The target is aminodeoxychorismate/anthranilate synthase component II from Bdellovibrionota.

Target sequence: MKKATFIDFEDSFSFNVVQELTEVGFDVTVINWKDFETLPESGLLVLGPGPGHPDDYQQLFPLIKTWLEKKAPFFGVCLGHQIFWRLQGEEVLRSKEPLHGQKVRLDLTPDWREWLGIHKEVFVQRYNSLAVMGQASLRNPYLTNFIQNDEILITRGPHLLTYQFHPESIGTSYRTEFMRPVYRDLV

Starting minibinder sequence: NNIEKLFELLEELKERLGGVDDDMLLNFIEQVMSMVRLGIKDKELRFKYMKNFIERHFEVGEDDEEFIEEFIHEFYDVIKKILEEQ

Predicted complex (target, then binder):
């Protein structure tokens, strides 16, 4: 059983992410962000969703940066996606679509559809007022990003995956397909 | 039965609180189911997260505190019983 350390930012959906990680096959250890003082020895590091701006958690940045510099397995959801990009030196700004509902259609390209195994219409649940703008992709060409409406919604690298949206939410179609790469490819 | 009790509690929540839409209610049920399946035994932790969900996503007034507390305890127990029956 693969191991995961989930950093809990006390979000409404924290335990839904933990349950989805467990369902896909991880043995999950949950650590409240206030208690996150040492890196796990191995396995997946997961930064969960959470309130506020990623800079509100900048005391954690040195620890997370060390993990990323080791190219160790990383998964980020919502806030975790934004912390990752802040650590790449990119800004996290107010979303261009603050008036959109909670559910957004993803216009996935054929490459992303093949990678995820999603061949029909897909909707994802978004609760974020903050976003990473698409131009950040240009400064980080070694990452593969899915960009829609000038916002990065998915980031993929050799040892990392981040979603701006909530793959754990009931409003997200194909939840299993969004979670499967976390188990299959990162650890 | 426990499924009937679940629906009674959900209707009670919808009647008492504003802004209770079906999608968010399903997400709330999923949160509680997740905590039960994960075997979280810390009652204060369970209460904290359930209360936070309700207060963040539904319209809650100051007069609702006792209702929410009673609802949380009953709702958790009903979900636990339903999952144990399966």
């Amino acid at each position: 059983m693969k191991k995961a350390t989930f950093i809990d930012f006390e979000d409404s959906f924290s335990f839904n992410v933990v349950q989805e990680l467990t369902e896909v096959g991880f043995d999950v250890t949950v650590i409240n962000w206030k208690d996150f003082e040492t890196l796990p020895e191995s396995g997946l590091l997961v930064l969960g969703p959470g309130p506020g701006h990623p800079d509100d958690y900048q005391q954690l940045f040195p620890l997370i940066k060390t993990w990323l510099e080791k190219k160790a397995p990383f998964f980020g959801v919502c806030l975790g996606h934004q912390i990752f990009w802040r650590l790449q030196g990119e800004e996290v700004l107010r979303s261009k679509e603050p008036l959109h509902g909670q559910k957004v259609r993803l216009d996935l390209t054929p490459d992303w559809r093949e990678w995820l195994g999603i061949h029909k219409e897909v909707f994802v649940q978004r609760y974020n007022s903050l976003a990473v703008m698409g131009q950040a992709s240009l400064r980080n060409p070694y990452l593969t990003n899915f960009i829609q409406n000038d916002e990065i919604l998915i980031t993929r690298g050799p040892h990392l995956l981040t979603y701006q949206f909530h793959p754990e939410s009931i409003g997200t179609s194909y939840r299993t397909e969004f979670m499967r790469p976390v188990y299959r490819d990162l650890v | 039965n426990n499924i009937e009790k679940l629906f009674e509690l959900l209707e009670e929540l919808k009647e008492r609180l504003g802004g209770v839409d079906d999608d968010m209610l399903l997400n709330f049920i999923e949160q509680v189911m997740s905590m039960v399946r994960l075997g979280i035994k810390d009652k204060e932790l369970r209460f904290k997260y359930m209360k936070n969900f309700i207060e963040r996503h539904f319209e809650v007034g100051e007069d609702d505190e006792e209702f929410i507390e009673e609802f949380i305890h009953e709702f958790y127990d009903v979900i636990k019983k339903i999952l144990e029956e399966q």

All structures and changes in binding described here are computed predictions, not measurements.

## Design 1: L38H/Y49E

The predicted outcome of L38H/Y49E is a large loss of binding. In the starting binder, L38 on helix 2 rests against target F15, V18 and Q19. Binder Y49, on helix 3, hydrogen-bonds to target D8 and lies against D8, E10 and F15.

The variant cannot be placed reliably on the target, so we must reason from the old contacts. Both substitutions probably strip nonpolar cover from target F15, and the glutamate would bring negative charge near the acidic D8 and E10. The starting design remains the current lead.

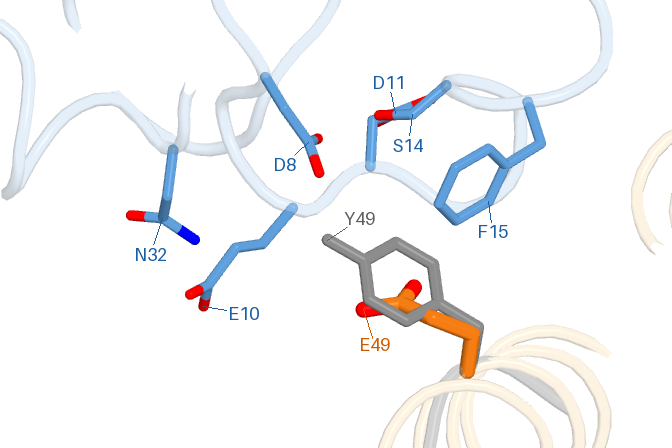
Y49E laid onto the earlier pose, with the old side chain gray, the new one orange and target residues, including D8, E10 and F15, blue. These views use one predicted model apiece and draw its polar contacts as dashes; a bond that most other predictions lack is treated as absent in the text.

## Design 2: N27W/L38F

Predicted affinity falls sharply after N27W/L38F. Binder N27 sits against target F13 and I170 and hydrogen-bonds to Y127, S169 and the I170 backbone. Tryptophan is much larger and is unlikely to reproduce that polar network, while phenylalanine may fit poorly where binder L38 meets the target helix. With no dependable structure for the variant, both explanations are tentative.

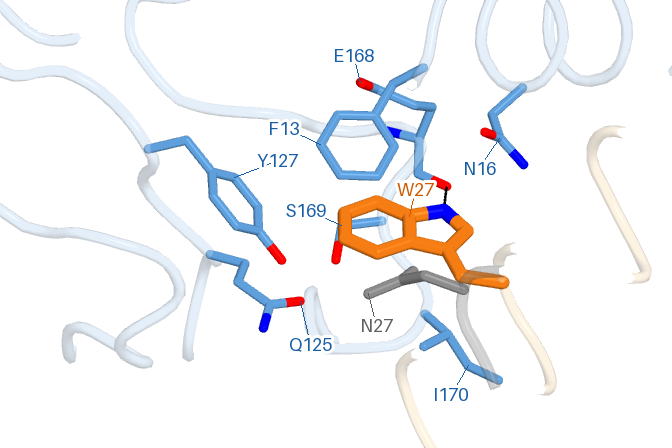
N27W with nearby target residues, including F13, Y127, S169 and I170.

## Design 3: Q31E/F53Y

Q31E/F53Y is predicted to be roughly neutral for binding. Binder Q31 hydrogen-bonds to the backbone of target S12, whereas E31 bonds to the backbone of target F15 and N16 and touches F13 and F15. Binder Y53 keeps phenylalanine's contact with target S12.

Elsewhere, binder S34 gains a hydrogen bond to target N16, and binder L45 reaches target F15. New contacts need not bring a net gain: here the cost of partly burying a charge may offset them. Neither substitution is kept.

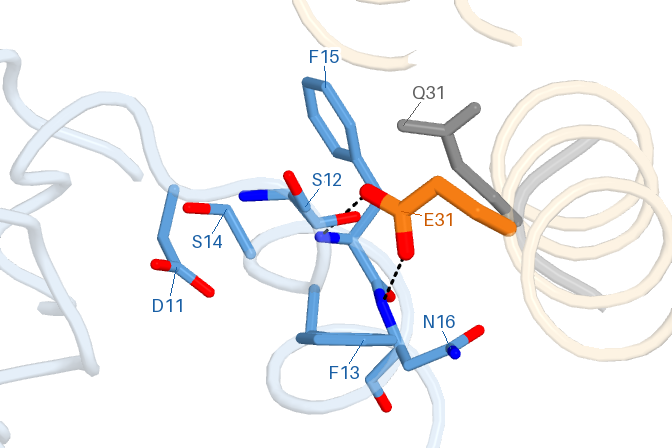
Q31E beside target S12, F13, F15 and N16.

## Design 4: Q31M/Y49F

Q31M/Y49F is expected to make the binder hold the target far less well. Methionine cannot replace the hydrogen bond from binder Q31 to the target S12 backbone, and phenylalanine lacks the hydroxyl that binder Y49 offers target D8. Losing these polar anchors is a plausible cause, but the variant's placement is uncertain and the two effects cannot be separated.

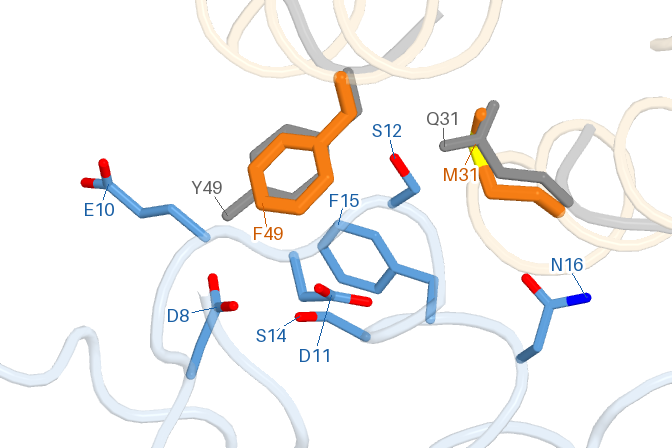
Y49F and Q31M with target residues including D8, E10, S12 and F15.

## Design 5: M24F/E30P

The M24F/E30P variant probably binds much worse, according to the prediction. Binder M24 originally touches target Y127, and binder E30 forms a salt bridge with target R175. No trustworthy arrangement emerges for the variant. Proline removes the charge and lacks the backbone NH that a helix uses, so it may distort binder helix 2. The part played by M24F is unknown.

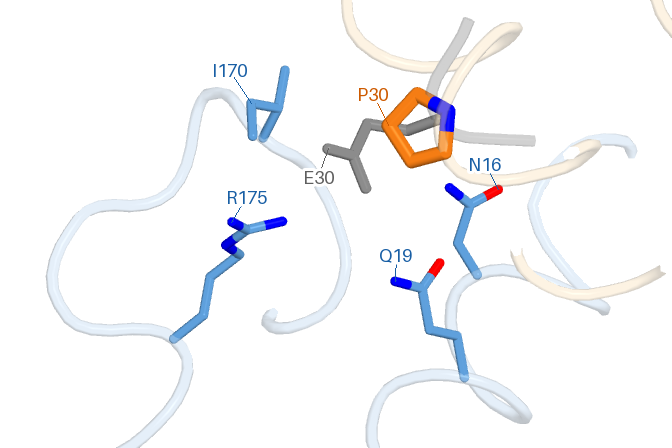
E30P near target N16, Q19, I170 and R175.

## Design 6: E30W/N52I

Modelled binding moves strongly upward with E30W/N52I. Binder position 30 gives up its salt bridge, and the tryptophan instead lies against target N16, I170 and R175 and hydrogen-bonds to the E168 backbone. An indole seems well suited here, since it combines a broad face with an NH donor. Binder N52 has no stable target contact, and I52 only grazes target E10, D11 and S12.

The wider interface adjusts too. Binder S34, L45 and R56 gain, respectively, a hydrogen bond to target N16, contact with F15 and a salt bridge with D11. Binder M24 leaves target Y127, and binder N27 loses its bond to the target I170 backbone. The contacts suggest W30 matters more, but this pair cannot establish that. Both substitutions are carried forward in the current lead.

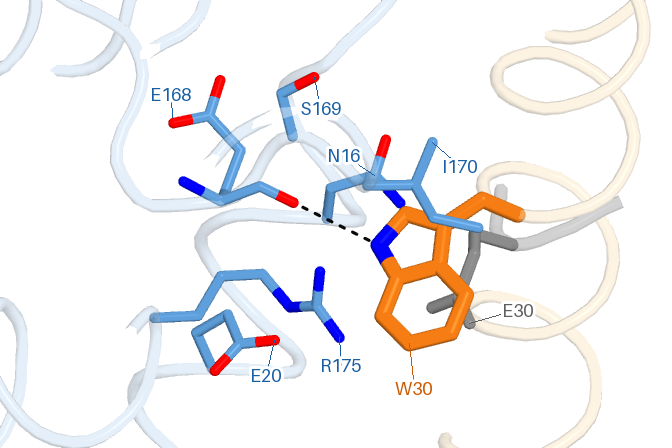
E30W among target N16, E168, S169, I170 and R175.

## Design 7: Q31K/L45I

For Q31K/L45I, the computed outcome is a large loss against the current lead. Binder Q31 now only brushes target S12 and N16, while K31 hydrogen-bonds to the S12 backbone. Binder I45 touches target F15 as leucine does, and binder R37 loses contact with target Q19. These modest changes do not explain so large a drop, though confining lysine's charge at the interface may contribute.

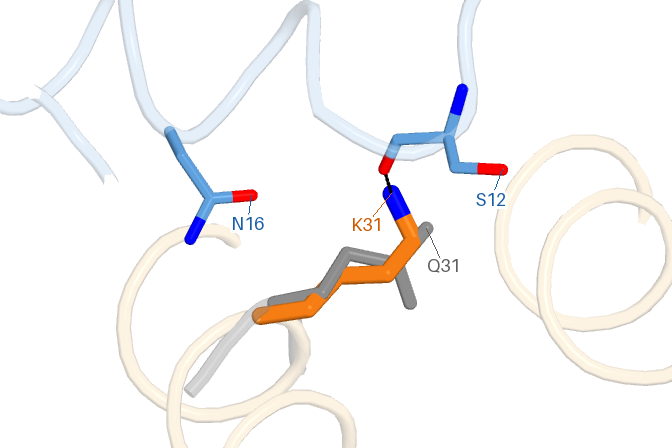
Q31K beside target S12 and N16.

## Design 8: R37L/F53R

Expected affinity decreases steeply following R37L/F53R. In the current lead, binder R37 leans on target Q19, and binder F53 on target S12 and F13. The variant has no clear bound position. Arginine at 53 would replace aromatic packing with a charge, and leucine at 37 may be a poorer partner for the polar glutamine.

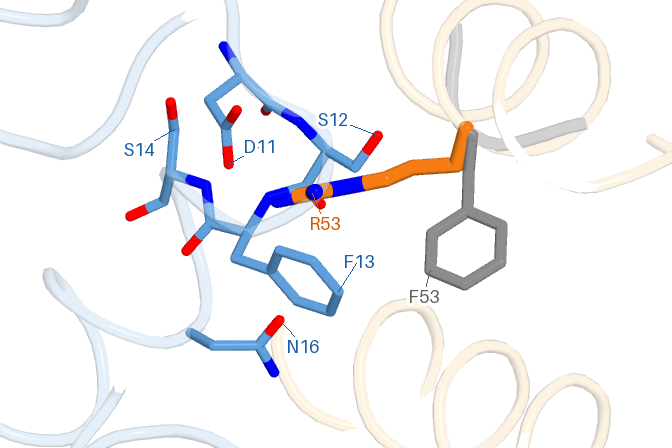
F53R laid onto the earlier pose, near target D11, S12 and F13.

## Design 9: W30I/I40L

The predicted effect of W30I/I40L is unfavorable for binding. Binder I30 touches target Q19 and I170 but lacks tryptophan's contacts with N16 and R175 and its bond to the E168 backbone. In the binder loop, I40 sits against target F15, which L40 hardly reaches.

The binder also shifts, and its N27 loses the hydrogen bond to target Y127. Hydrophobicity alone appears insufficient to preserve the fit, although either substitution could be responsible.

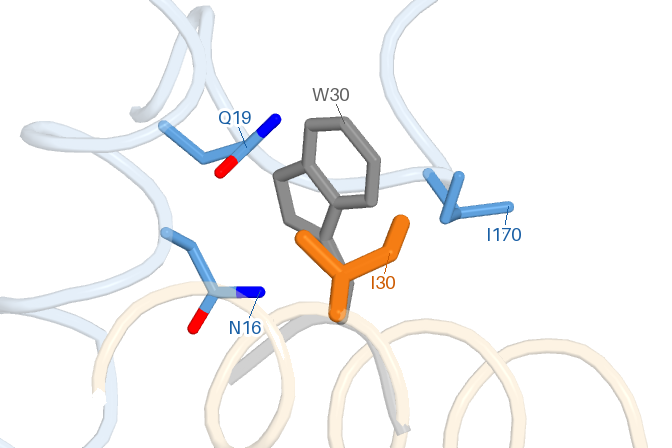
W30I with the old binder laid onto the new pose, beside target N16, Q19 and I170.

## Design 10: Q31H/R56N

Q31H/R56N makes the binder bind less well in the prediction. Binder H31 turns glutamine's glancing contact into a hydrogen bond with the target S12 backbone. Binder R56 bonds to the target E10 backbone and forms a salt bridge with D11, whereas the shorter, neutral N56 bonds to target S12 instead. A long, positive side chain plausibly suits this acidic loop better.

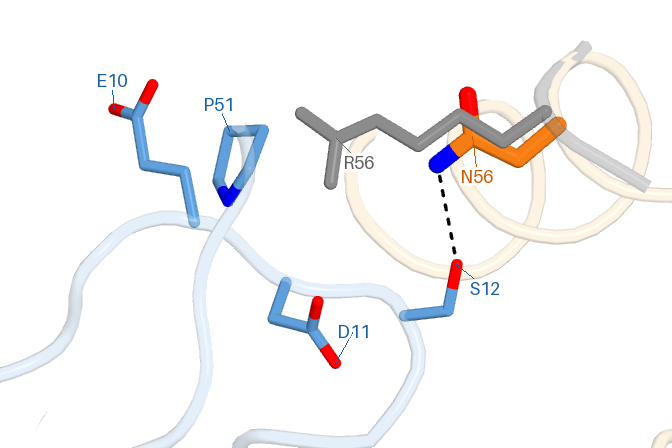
R56N with target E10, D11, S12 and P51.

## Design 11: Q31A/L38M

The Q31A/L38M variant is predicted to bind far worse. Binder A31, like the glutamine before it, makes only faint contact. Binder M38 retains target F15 and V18 but loses Q19. Further away, binder N27 and W30 lose their hydrogen bonds to target Y127 and the E168 backbone. A new salt bridge from binder D23 to target K103 apparently cannot compensate for a less favorable seating of helix 2.

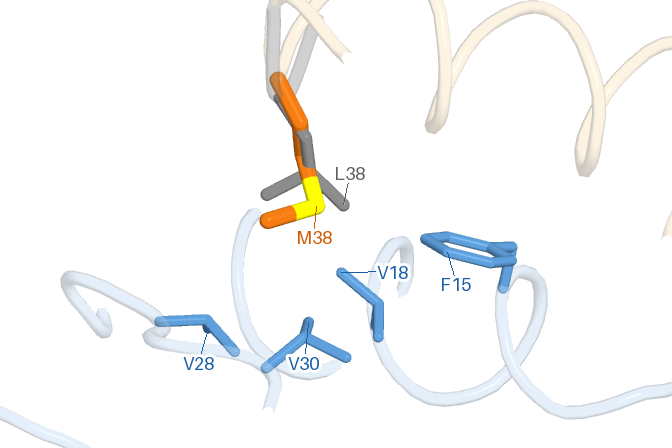
L38M with the old binder laid onto the new pose, near target F15, V18, V28 and V30.

## Design 12: L38F/I40L

With L38F/I40L, computed binding moves sharply downward. Binder F38 keeps leucine's contacts with target F15, V18 and Q19 and adds target V30, while binder L40 still meets target F15. However, binder L45 comes away from target F15, and binder W30 from target R175. The larger ring may gain local contact at the expense of the wider fit, though I40L could share the blame.

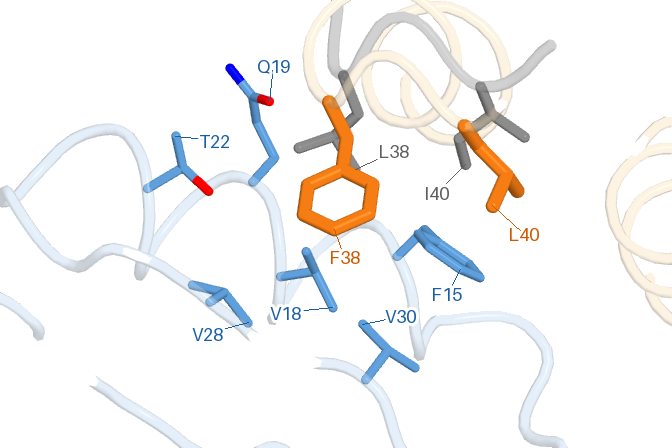
L38F and I40L with target residues including F15, V18, Q19 and V30.

## Design 13: S34A/G39R

The predicted outcome of S34A/G39R is an improvement in binding. Binder A34 stays against target N16 and Q19 while giving up serine's hydrogen bond to N16. Binder loop position 39 makes no lasting target contact as either glycine or arginine, and binder H57 loses contact with target F13.

The contacts alone do not explain the gain. Alanine favors helices and avoids burying a hydroxyl, while arginine might act through the loop's shape or longer-range charge effects. Both substitutions join the current lead.

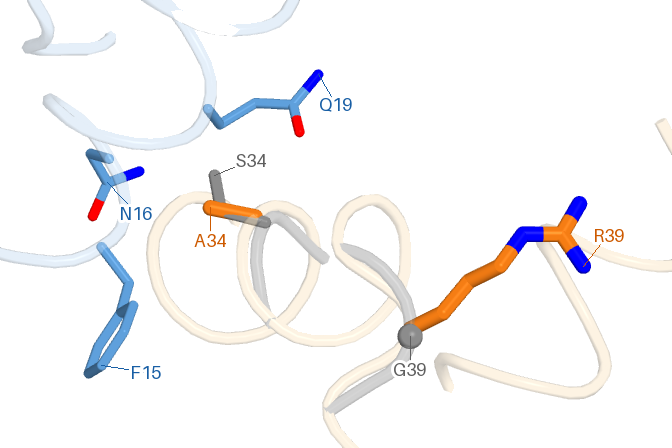
S34A and G39R with target F15, N16 and Q19.

## Design 14: L38Y/L45Y

Modelled affinity decreases greatly after L38Y/L45Y. Both binder leucines touch target F15 in the current lead, and L38 also meets target V18 and Q19. In the variant, binder Y38 merely skims target T22, and binder Y45 has no persistent contact. Hydrogen bonds from binder N27 and W30 disappear as well. The tyrosines are probably too bulky or too polar for this patch.

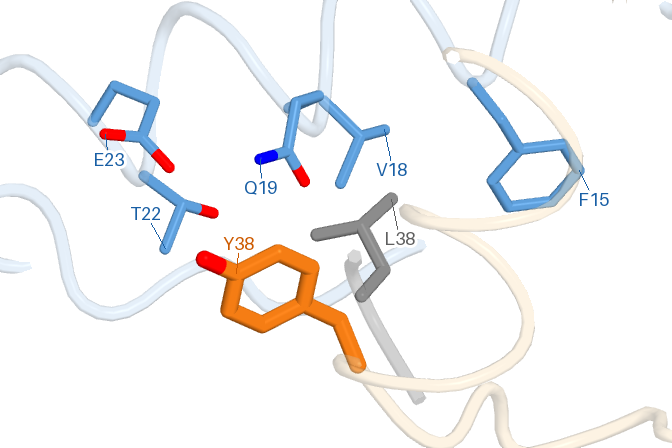
L38Y near target F15, V18, Q19 and T22.

## Design 15: A34V/I52K

A34V/I52K is predicted to be strongly unfavorable for binding. Binder V34 contacts target F15 and Q19, where alanine contacts N16 and Q19. Binder K52 settles against target E10, which isoleucine only grazes. Meanwhile, binder N27 loses its hydrogen bond to target Y127, and binder W30 loses those to target N16 and E168. Branched valine may wedge helix 2 out of position, although a lysine effect cannot be excluded.

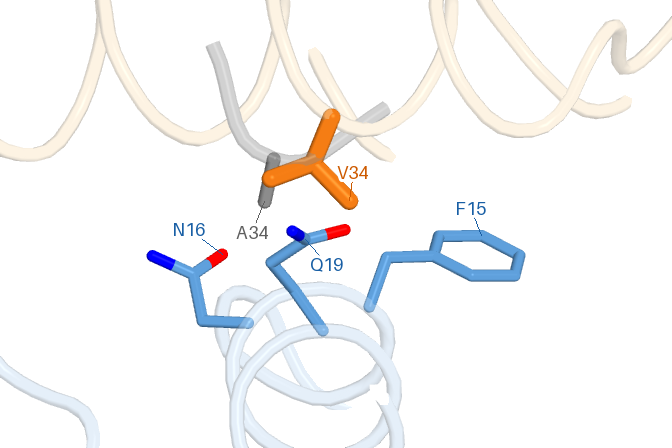
A34V beside target F15, N16 and Q19.

## What the target wants

The best design overall is design 13, which carries E30W/S34A/G39R/N52I. It is predicted to bind far better than the start, with a confidently modelled interface.

Final sequence: NNIEKLFELLEELKERLGGVDDDMLLNFIWQVMAMVRLRIKDKELRFKYMKIFIERHFEVGEDDEEFIEEFIHEFYDVIKKILEEQ

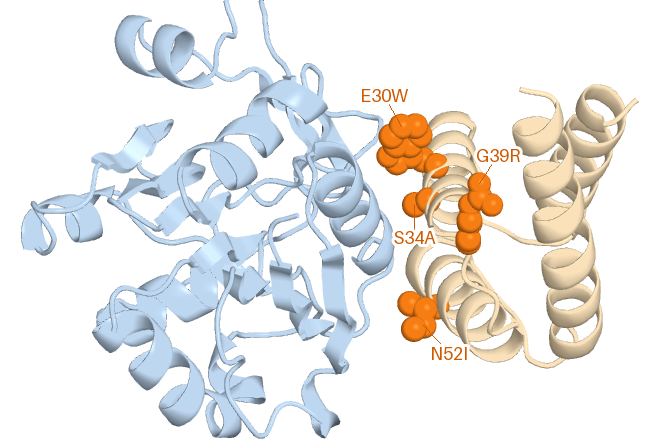
The whole final complex, with the target pale blue, the binder pale orange and side chains that differ from the start as orange spheres.

The predictions favor a close-fitting nonpolar surround for target F15, supplied by binder M35, L38, I40, L45 and Y49. Along binder helix 2, they favor tryptophan at 30 against target I170 and R175, a small alanine at 34 facing target N16 and Q19, and hydrogen-bonding side chains at 27 and 31 for target Y127 and S12. On binder helix 3, they favor keeping the Y49 hydroxyl for target D8, positive K48 and R56 near target E10, an aromatic ring at 53 for target F13, and H57 for target S12.

The predictions discourage replacing binder L38, since every variant that does so fares far worse. They also caution against proline in helix 2, a branched side chain at 34, negative charge at 49 and positive charge at 31 or 53. Because every substitution comes paired with another, each preference for a single position remains an inference.